Target, a dinitrogenase iron-molybdenum cofactor biosynthesis domain-containing protein from Oceanospirillales (possibly a single domain of it): MTRDTFQFTIAFATNGGDLIDGHFGSCTQFDIYRFDSTRIEFVESRPALSVGGVEKNKVRADQLDDCQLLYVASIGGPAAAKVIRQGIHPLRDSQQTPIDQALLSLQAVVATNPPPWMAKQMGLHPRAEACA

Starting binder, a 120-residue nanobody: QVQLVETGGGLVQAGGSLRLSCAASGNVSGIRLFGWFRQAPGKQRELVAAISSSGSTGYADSVKGRFTISRDNTKGSVYLQMNSLKPEDTAVYYCAALVTETPNELEAYWGRGTQVTVSS

Predicted structure:
């Protein structure tokens, strides 16, 4: 296993683009980054779609179909189940951590010795479980 | 490109203090965030403290109240004052910088690390 071939796409639920301060169901945007053991790319800010009712969580989860990781300030159980089913690993941070700090910490983990759950999630492509 | 050099590590008795310095050179105007990380043998490298370009700071719970991060905006340098040191603070300490390289590309740069050993 080499770290140079390792790449994650991560969404941050954010209201201003600087902090992990967004609730999954109500944040204003998802900021998308890609990273590996050596590089971090800002991809885009995706306005979080505001569709009421039972489809809200599905519509928001579908906006992230290219992501393996999702950082949120909070996420409800039904929404968490939906993103997990789509192969997205949710991470929670209730401290309003700066996105820059979270990215640096994540890269440090990937560059040194990623935990089994990160390595496992990399092996679980979208439509996870079915490929194992 | 940014180069980071840590100094100030060493051997210290429990309860003592050390001050780590990190000198940044190269394209320092693009640095968005400085961080101090540490890695003890057999453990993951972990964040100790971070400071943004605006001066906002964050600390790991295990060091809050004992460690203070600061930066000199004019020099592109960052410092870690470590007080009330404990044996569990023993680790290699790394300076890191998150830098804007191009409009949509960030790069993390790492120093070689400096050993801090706290004896009981």
């Amino acid at each position: 296993m080499t770290r140079d071939t390792f790449q994650f796409t991560i969404a941050f639920a954010t209201n201003g683009g600087d902090l992990i301060d967004g609730h999954f169901g109500s944040c204003t945007q998802f900021d998308i980054y890609r990273f590996d053991s050596t590089r971090i790319e800002f991809v885009e800010s995706r306005p979080a779609l505001s569709v009421g009712g039972v489809e809200k969580n599905k519509v928001r989860a579908d906006q992230l179909d290219d992501c393996q990781l999702l950082y949120v300030a909070s996420i409800g159980g039904p929404a968490a189940a939906k993103v997990i089913r789509q192969g997205i690993h949710p991470l929670r941070d209730s401290q309003q951590t700066p996105i820059d700090q979270a990215l640096l910490s994540l890269q440090a983990v990937v560059a040194t010795n990623p935990p089994p759950w990160m390595a496992k999630q990399m092996g679980l492509h979208p439509r996870a479980e079915a490929c194992a | 490109q940014v180069q980071l050099v840590e100094t100030g590590g060493g051997l210290v008795q429990a309860g003592g203090s050390l001050r780590l310095s990190c000198a940044a050179s190269g394209n320092v105007s693009g640095i968005r965030l400085f961080g101090w990380f540490r890695q003890a043998p057999g453990k993951q490298r972990e964040l100790v403290a971070a400071i943004s370009s605006s001066g906002s700071t964050g600390y790991a719970d295990s060091v809050k109240g004992r460690f203070t991060i600061s930066r000199d905006n004019t020099k592109g340098s960052v410092y870690l004052q470590m007080n009330s040191l404990k044996p569990e603070d023993t680790a290699v300490y790394y300076c890191a910088a998150l830098v804007t390289e191009t409009p949509n590309e960030l790069e993390a740069y790492w120093g070689r690390g400096t050993q801090v050993t706290v004896s009981s």

The site combined a helix carrying the target's D100, Q101, L104, S105 and A108 with a neighbouring strand, R39 to F42. The nanobody's CDR3 paired with that strand through backbone hydrogen bonds, while framework and CDR side chains covered the helix. Residues are numbered sequentially along each chain, not by an antibody scheme.

All structures were modelled, so every effect on binding is a prediction and not a measurement. Each mutant was made from, and compared with, the best design up to that point, called the reference.

## G58L

G58L, in CDR2, was predicted to impair binding severely. The glycine had only grazed the target's Q101, and the leucine mutant could not be placed on the target with confidence. A branched, nonpolar side chain may have fitted poorly beside that polar residue. The starting design remained the reference.

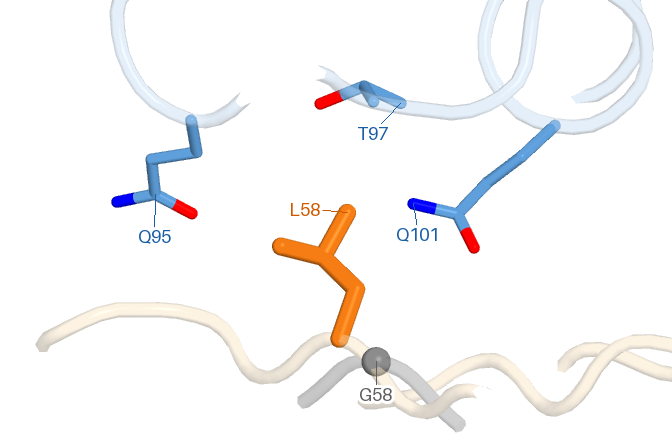
G58L near the target's Q95, T97 and Q101, with the old side chain in gray, the new one in orange and target residues in blue. In every panel, a dashed line is a polar contact in that particular model; only those that persist from model to model count as bonds in the text.

## R32E

Predicted affinity was essentially unchanged by R32E in CDR1. The arginine had formed a salt bridge with the target's D100, whereas the glutamate made no lasting contact and the nanobody bound in a different pose. Because the pose changed, this did not show that an acid was tolerated beside D100. The substitution was not kept.

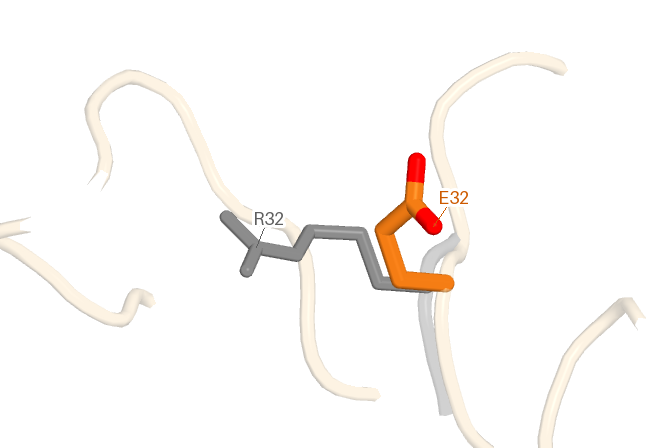
R32E, with the old binder laid onto the new pose and no target residue near enough to draw.

## L106K

The predicted effect of L106K, in CDR3, was negative. The lysine preserved leucine's backbone hydrogen bond and packing with the target's I40, and even added a salt bridge to D100. The contacts therefore did not explain the loss, although stripping water from a charged group beside I40 may have cost more than the bridge returned. Leucine stayed.

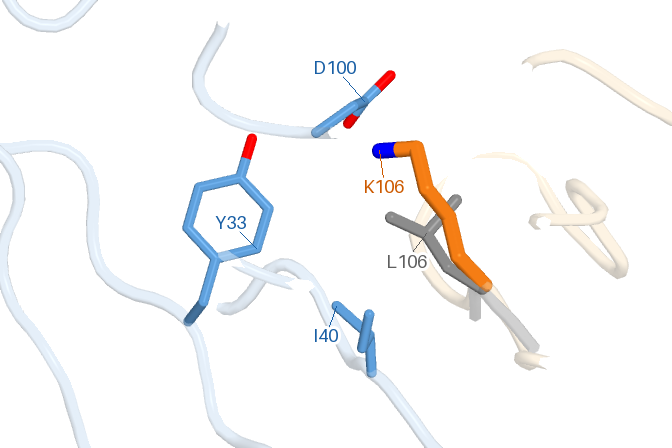
L106K with the target's Y33, I40 and D100.

## N104L

With N104L in CDR3, predicted affinity was much lower. The asparagine had been hydrogen-bonded, backbone to backbone, to the target's F42, and the mutant had no reliable pose. Leucine can in principle make the same bond, so the cause was unclear. The reference stood.

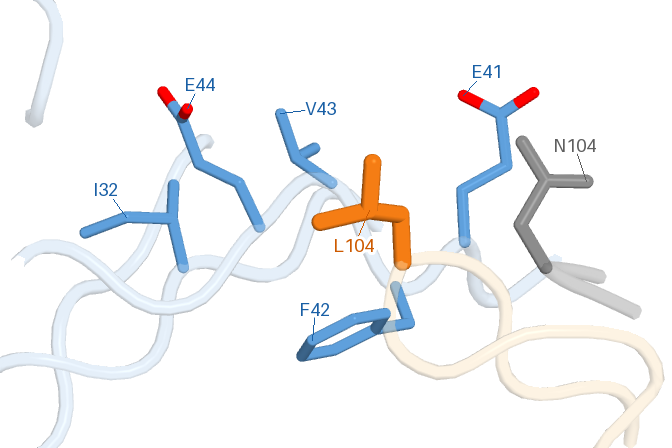
N104L laid onto the earlier pose, beside the target's I32, E41, F42, V43 and E44.

## A96N

A96N, at the base of CDR3, had a strongly negative predicted effect. The alanine's methyl group had rested against the target's L104, and with asparagine no convincing complex emerged. A larger, polar amide probably suited this close hydrophobic contact poorly, and the mutant was dropped.

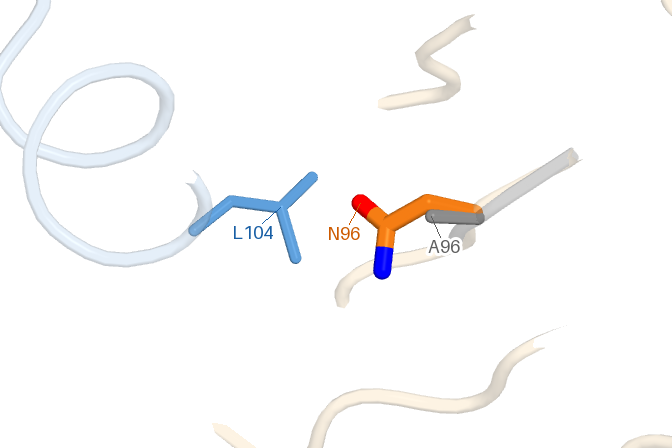
A96N laid onto the earlier pose, next to the target's L104.

## L98N

The CDR3 substitution L98N was predicted to impair binding greatly. The binder's leucine had packed against the target's D100, with I40 and L104 nearby, and the mutant's placement was uncertain. Asparagine is of similar size but polar, which suggested that this spot needed leucine's hydrophobic surface. It was not adopted.

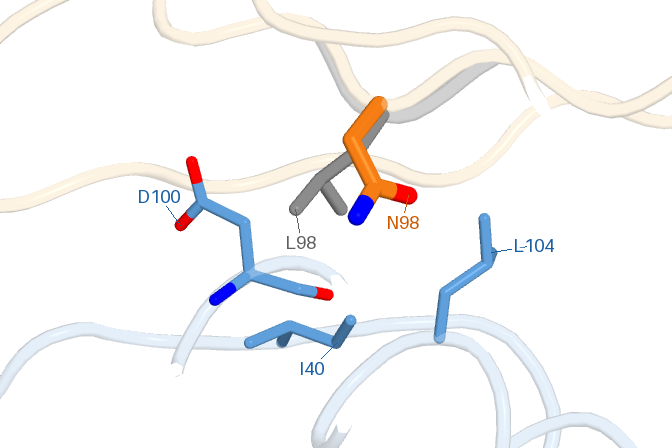
L98N laid onto the earlier pose, among the target's I40, D100 and L104.

## L98E and L106I

Together, L98E and L106I gave a far lower predicted affinity. The two CDR3 leucines had lain against the target's D100 and I40, respectively, and the mutant lacked a dependable pose. Glutamate could have been repelled by D100, and β-branched isoleucine could have altered the fit at the strand, but neither was tested alone. Both were discarded.

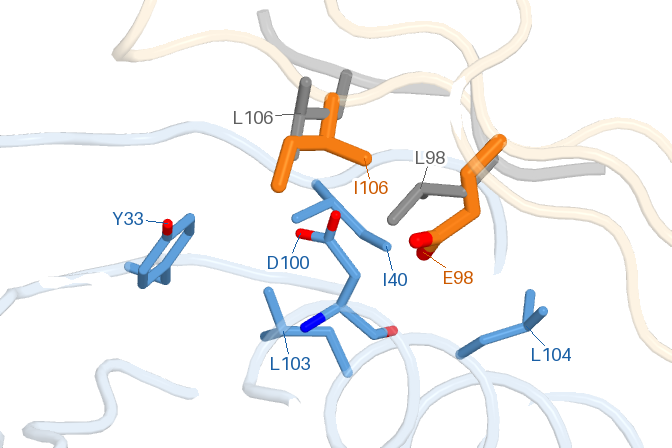
L98E and L106I laid onto the earlier pose, with the target's Y33, I40, D100, L103 and L104.

## N104F

The predicted effect of N104F was about neutral. The pose shifted, the backbone bond to the target's F42 disappeared, and the phenylalanine found no stable partner. Since a large hydrophobic residue here fared better than leucine had, bulk alone could not account for the earlier result. The reference was unchanged.

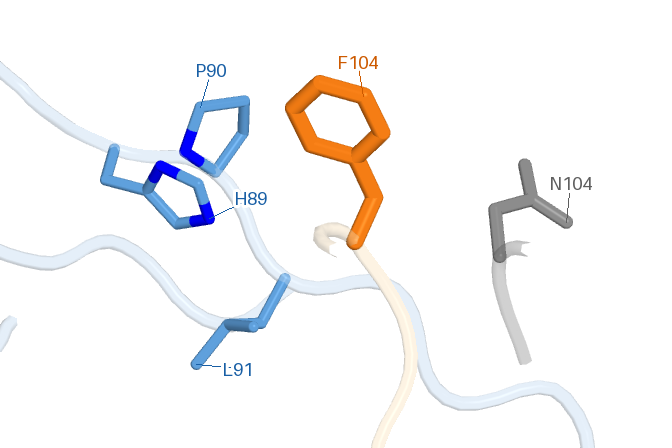
N104F, with the old binder laid onto the new pose, near the target's H89, P90 and L91.

## L98Y and L106F

The pair L98Y and L106F was predicted to impair binding sharply. The leucines' contacts with the target's D100 and I40 gave way to a complex that could not be modelled confidently. Two aromatic rings may have overfilled the space between helix and strand, though their separate effects were unknown. Both leucines were retained.

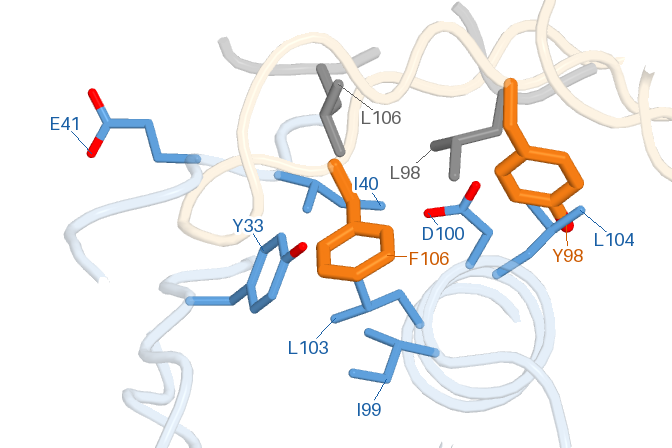
L98Y and L106F laid onto the earlier pose, with the target's Y33, I40, E41, I99, D100, L103 and L104.

## R32K

Predicted affinity was much higher with R32K. Lysine kept the salt bridge to the target's D100, and the gains appeared in CDR3: the binder's L98 now packed against I40, its E105 against E41, and its A108 formed a backbone hydrogen bond with T38. Lysine's smaller charged head may have let the loop settle more closely along the strand. This mutant became the reference.

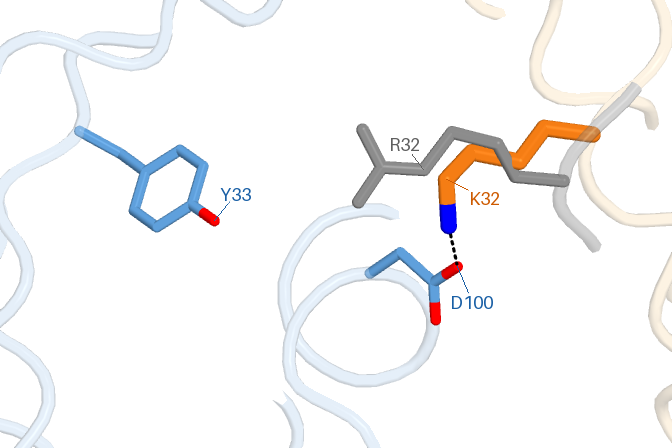
R32K with the target's Y33 and D100.

## S56R

S56R, in CDR2, was predicted to improve binding. The serine had made no persistent contact, but the arginine reached the target's P98 and formed a second salt bridge with D100. Its long side chain could offer nonpolar surface to the proline and charge to the aspartate, which plausibly explained the gain. Elsewhere, the binder's A108 began packing against T38, while its L106 stopped packing against I40. The new reference carried R32K and S56R.

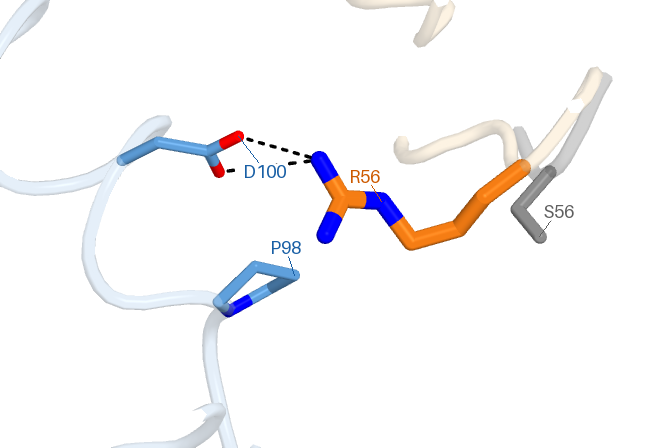
S56R with the target's P98 and D100.

## G58N

G58N left predicted affinity about where it was. Asparagine packed against the target's Q101, which glycine had scarcely reached, but the binder's R56 lost its salt bridge to D100, and the two changes may have cancelled. A polar side chain was thus accommodated where leucine, in the starting design, had not been. Glycine was kept.

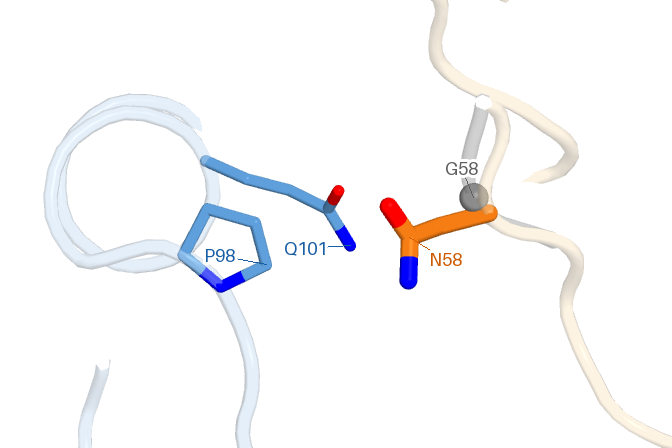
G58N with the target's P98 and Q101.

## N104I

For N104I the predicted effect was negligible. Isoleucine maintained the backbone bond with the target's F42 and added packing against that residue, with no evident benefit. Leucine, phenylalanine and isoleucine had now behaved in three different ways, albeit across two references, so no simple side-chain rule emerged. The substitution was not carried forward.

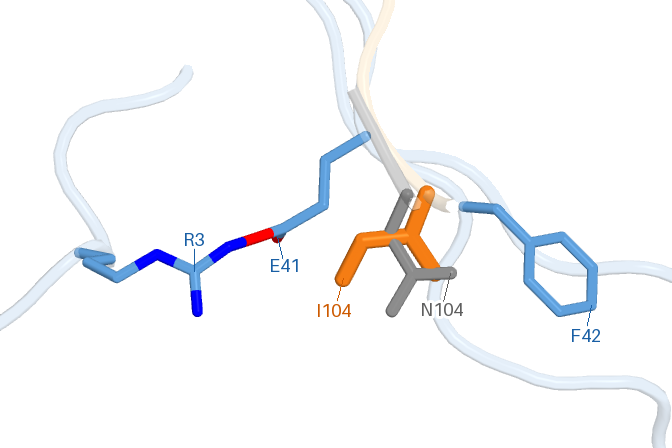
N104I with the target's R3, E41 and F42.

## N104P and E105I

Combining N104P with E105I made predicted affinity far lower. The binder's N104 had bonded to the target's F42, and its E105 had packed against the like-charged E41. In the shifted pose, both new residues merely brushed the target around R92. The binder's R56 also lost P98 and D100, and its Q44 stopped packing against N113. Proline has no backbone NH and fits poorly in a paired strand, making it a likely contributor, but the substitutions were not separated. Neither was kept.

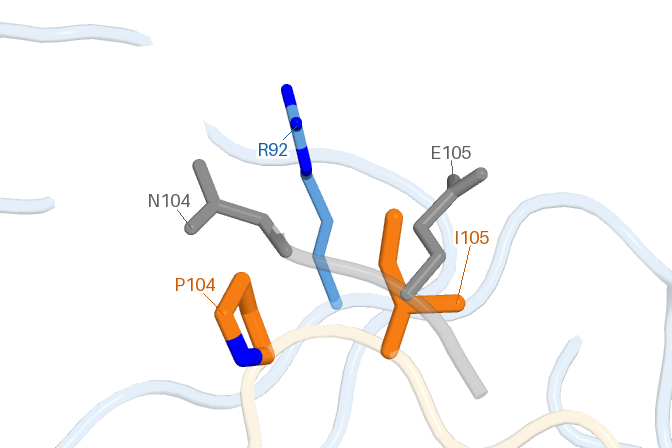
N104P and E105I, with the old binder laid onto the new pose, near the target's R92.

## A50Q

A50Q, in CDR2, was predicted to impair binding substantially. Glutamine kept alanine's packing against the target's Q101 and added a hydrogen bond to it. The binder's L106 regained its packing with I40, while R56 lost its bridge to D100. G58N had lost that bridge with no net penalty, so the contacts did not fully explain the drop; crowding by the longer side chain was one possibility. Alanine remained.

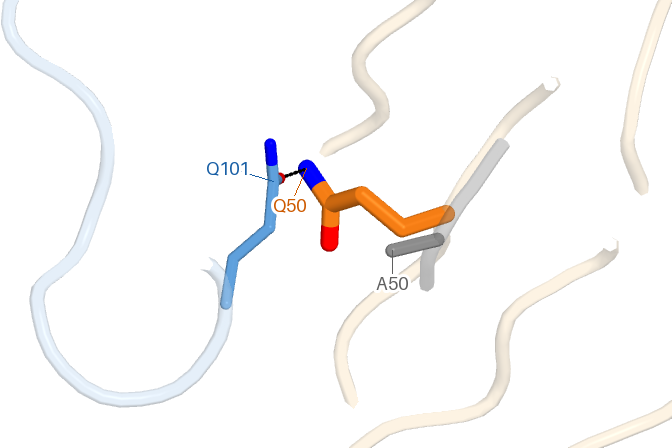
A50Q facing the target's Q101.

## E105T and A108S

The predicted effect of E105T with A108S, both in CDR3, was positive. Threonine still packed against the target's E41 but removed the close approach of two negative charges. Serine kept the backbone bond to the target's T38 and, in place of alanine's packing there, added hydrogen bonds to the T38 backbone and to Q107. Charge relief, the new bonds or both could have been responsible. The pair entered the reference.

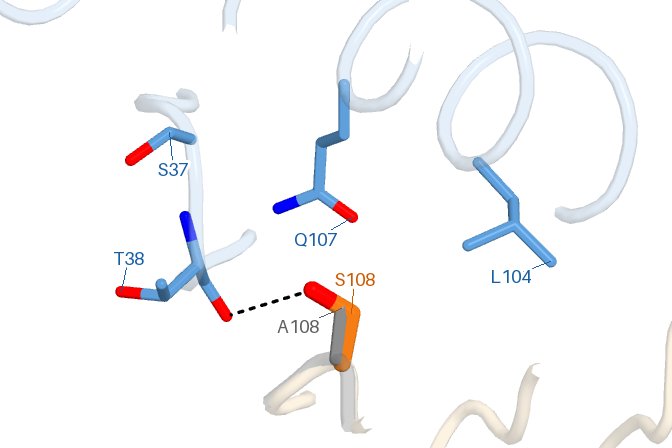
A108S with the target's S37, T38, L104 and Q107.

## The design and its site

The best design carried R32K, S56R, E105T and A108S. Its interface was modelled confidently, and its predicted affinity was far higher than at the start.

Its sequence: QVQLVETGGGLVQAGGSLRLSCAASGNVSGIKLFGWFRQAPGKQRELVAAISSSGRTGYADSVKGRFTISRDNTKGSVYLQMNSLKPEDTAVYYCAALVTETPNTLESYWGRGTQVTVSS

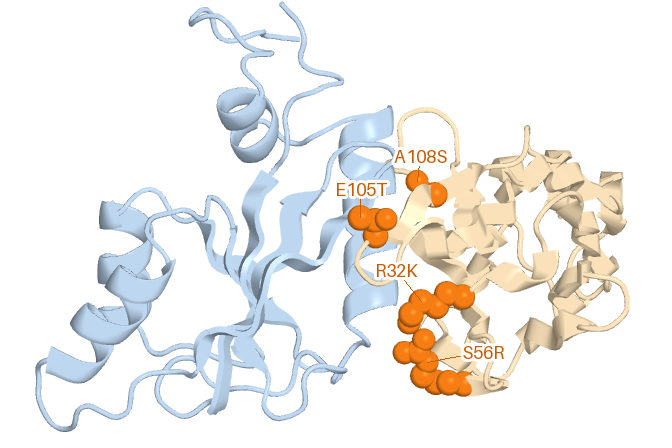
The whole final complex, with the target in pale blue, the binder in pale orange and side chains that differ from the start as orange spheres.

The predictions favored two positive charges at the target's D100, supplied by lysine at binder position 32 and arginine at 56. A further charge at 106 was unfavorable despite forming a salt bridge. On the helix, they favored small residues at binder positions 50 and 96, facing the target's Q101 and L104, and leucine at 98, between the target's I40, D100 and L104. The binder's L33, F37, Q44, R45, L47 and W110 completed the contact surface but were never varied.

Along the strand, the favored arrangement had backbone bonds from binder positions 104, 106 and 108 to the target's F42, I40 and T38. Leucine remained the choice at 106, and small hydroxyl-bearing residues at 105 and 108 were favored as a pair. The predictions argued against larger polar residues at 50 and 96, leucine at 58 or 104, and polar or charged replacements for the two CDR3 leucines. They also disfavored making both of those leucines aromatic, and introducing proline at 104 together with isoleucine at 105.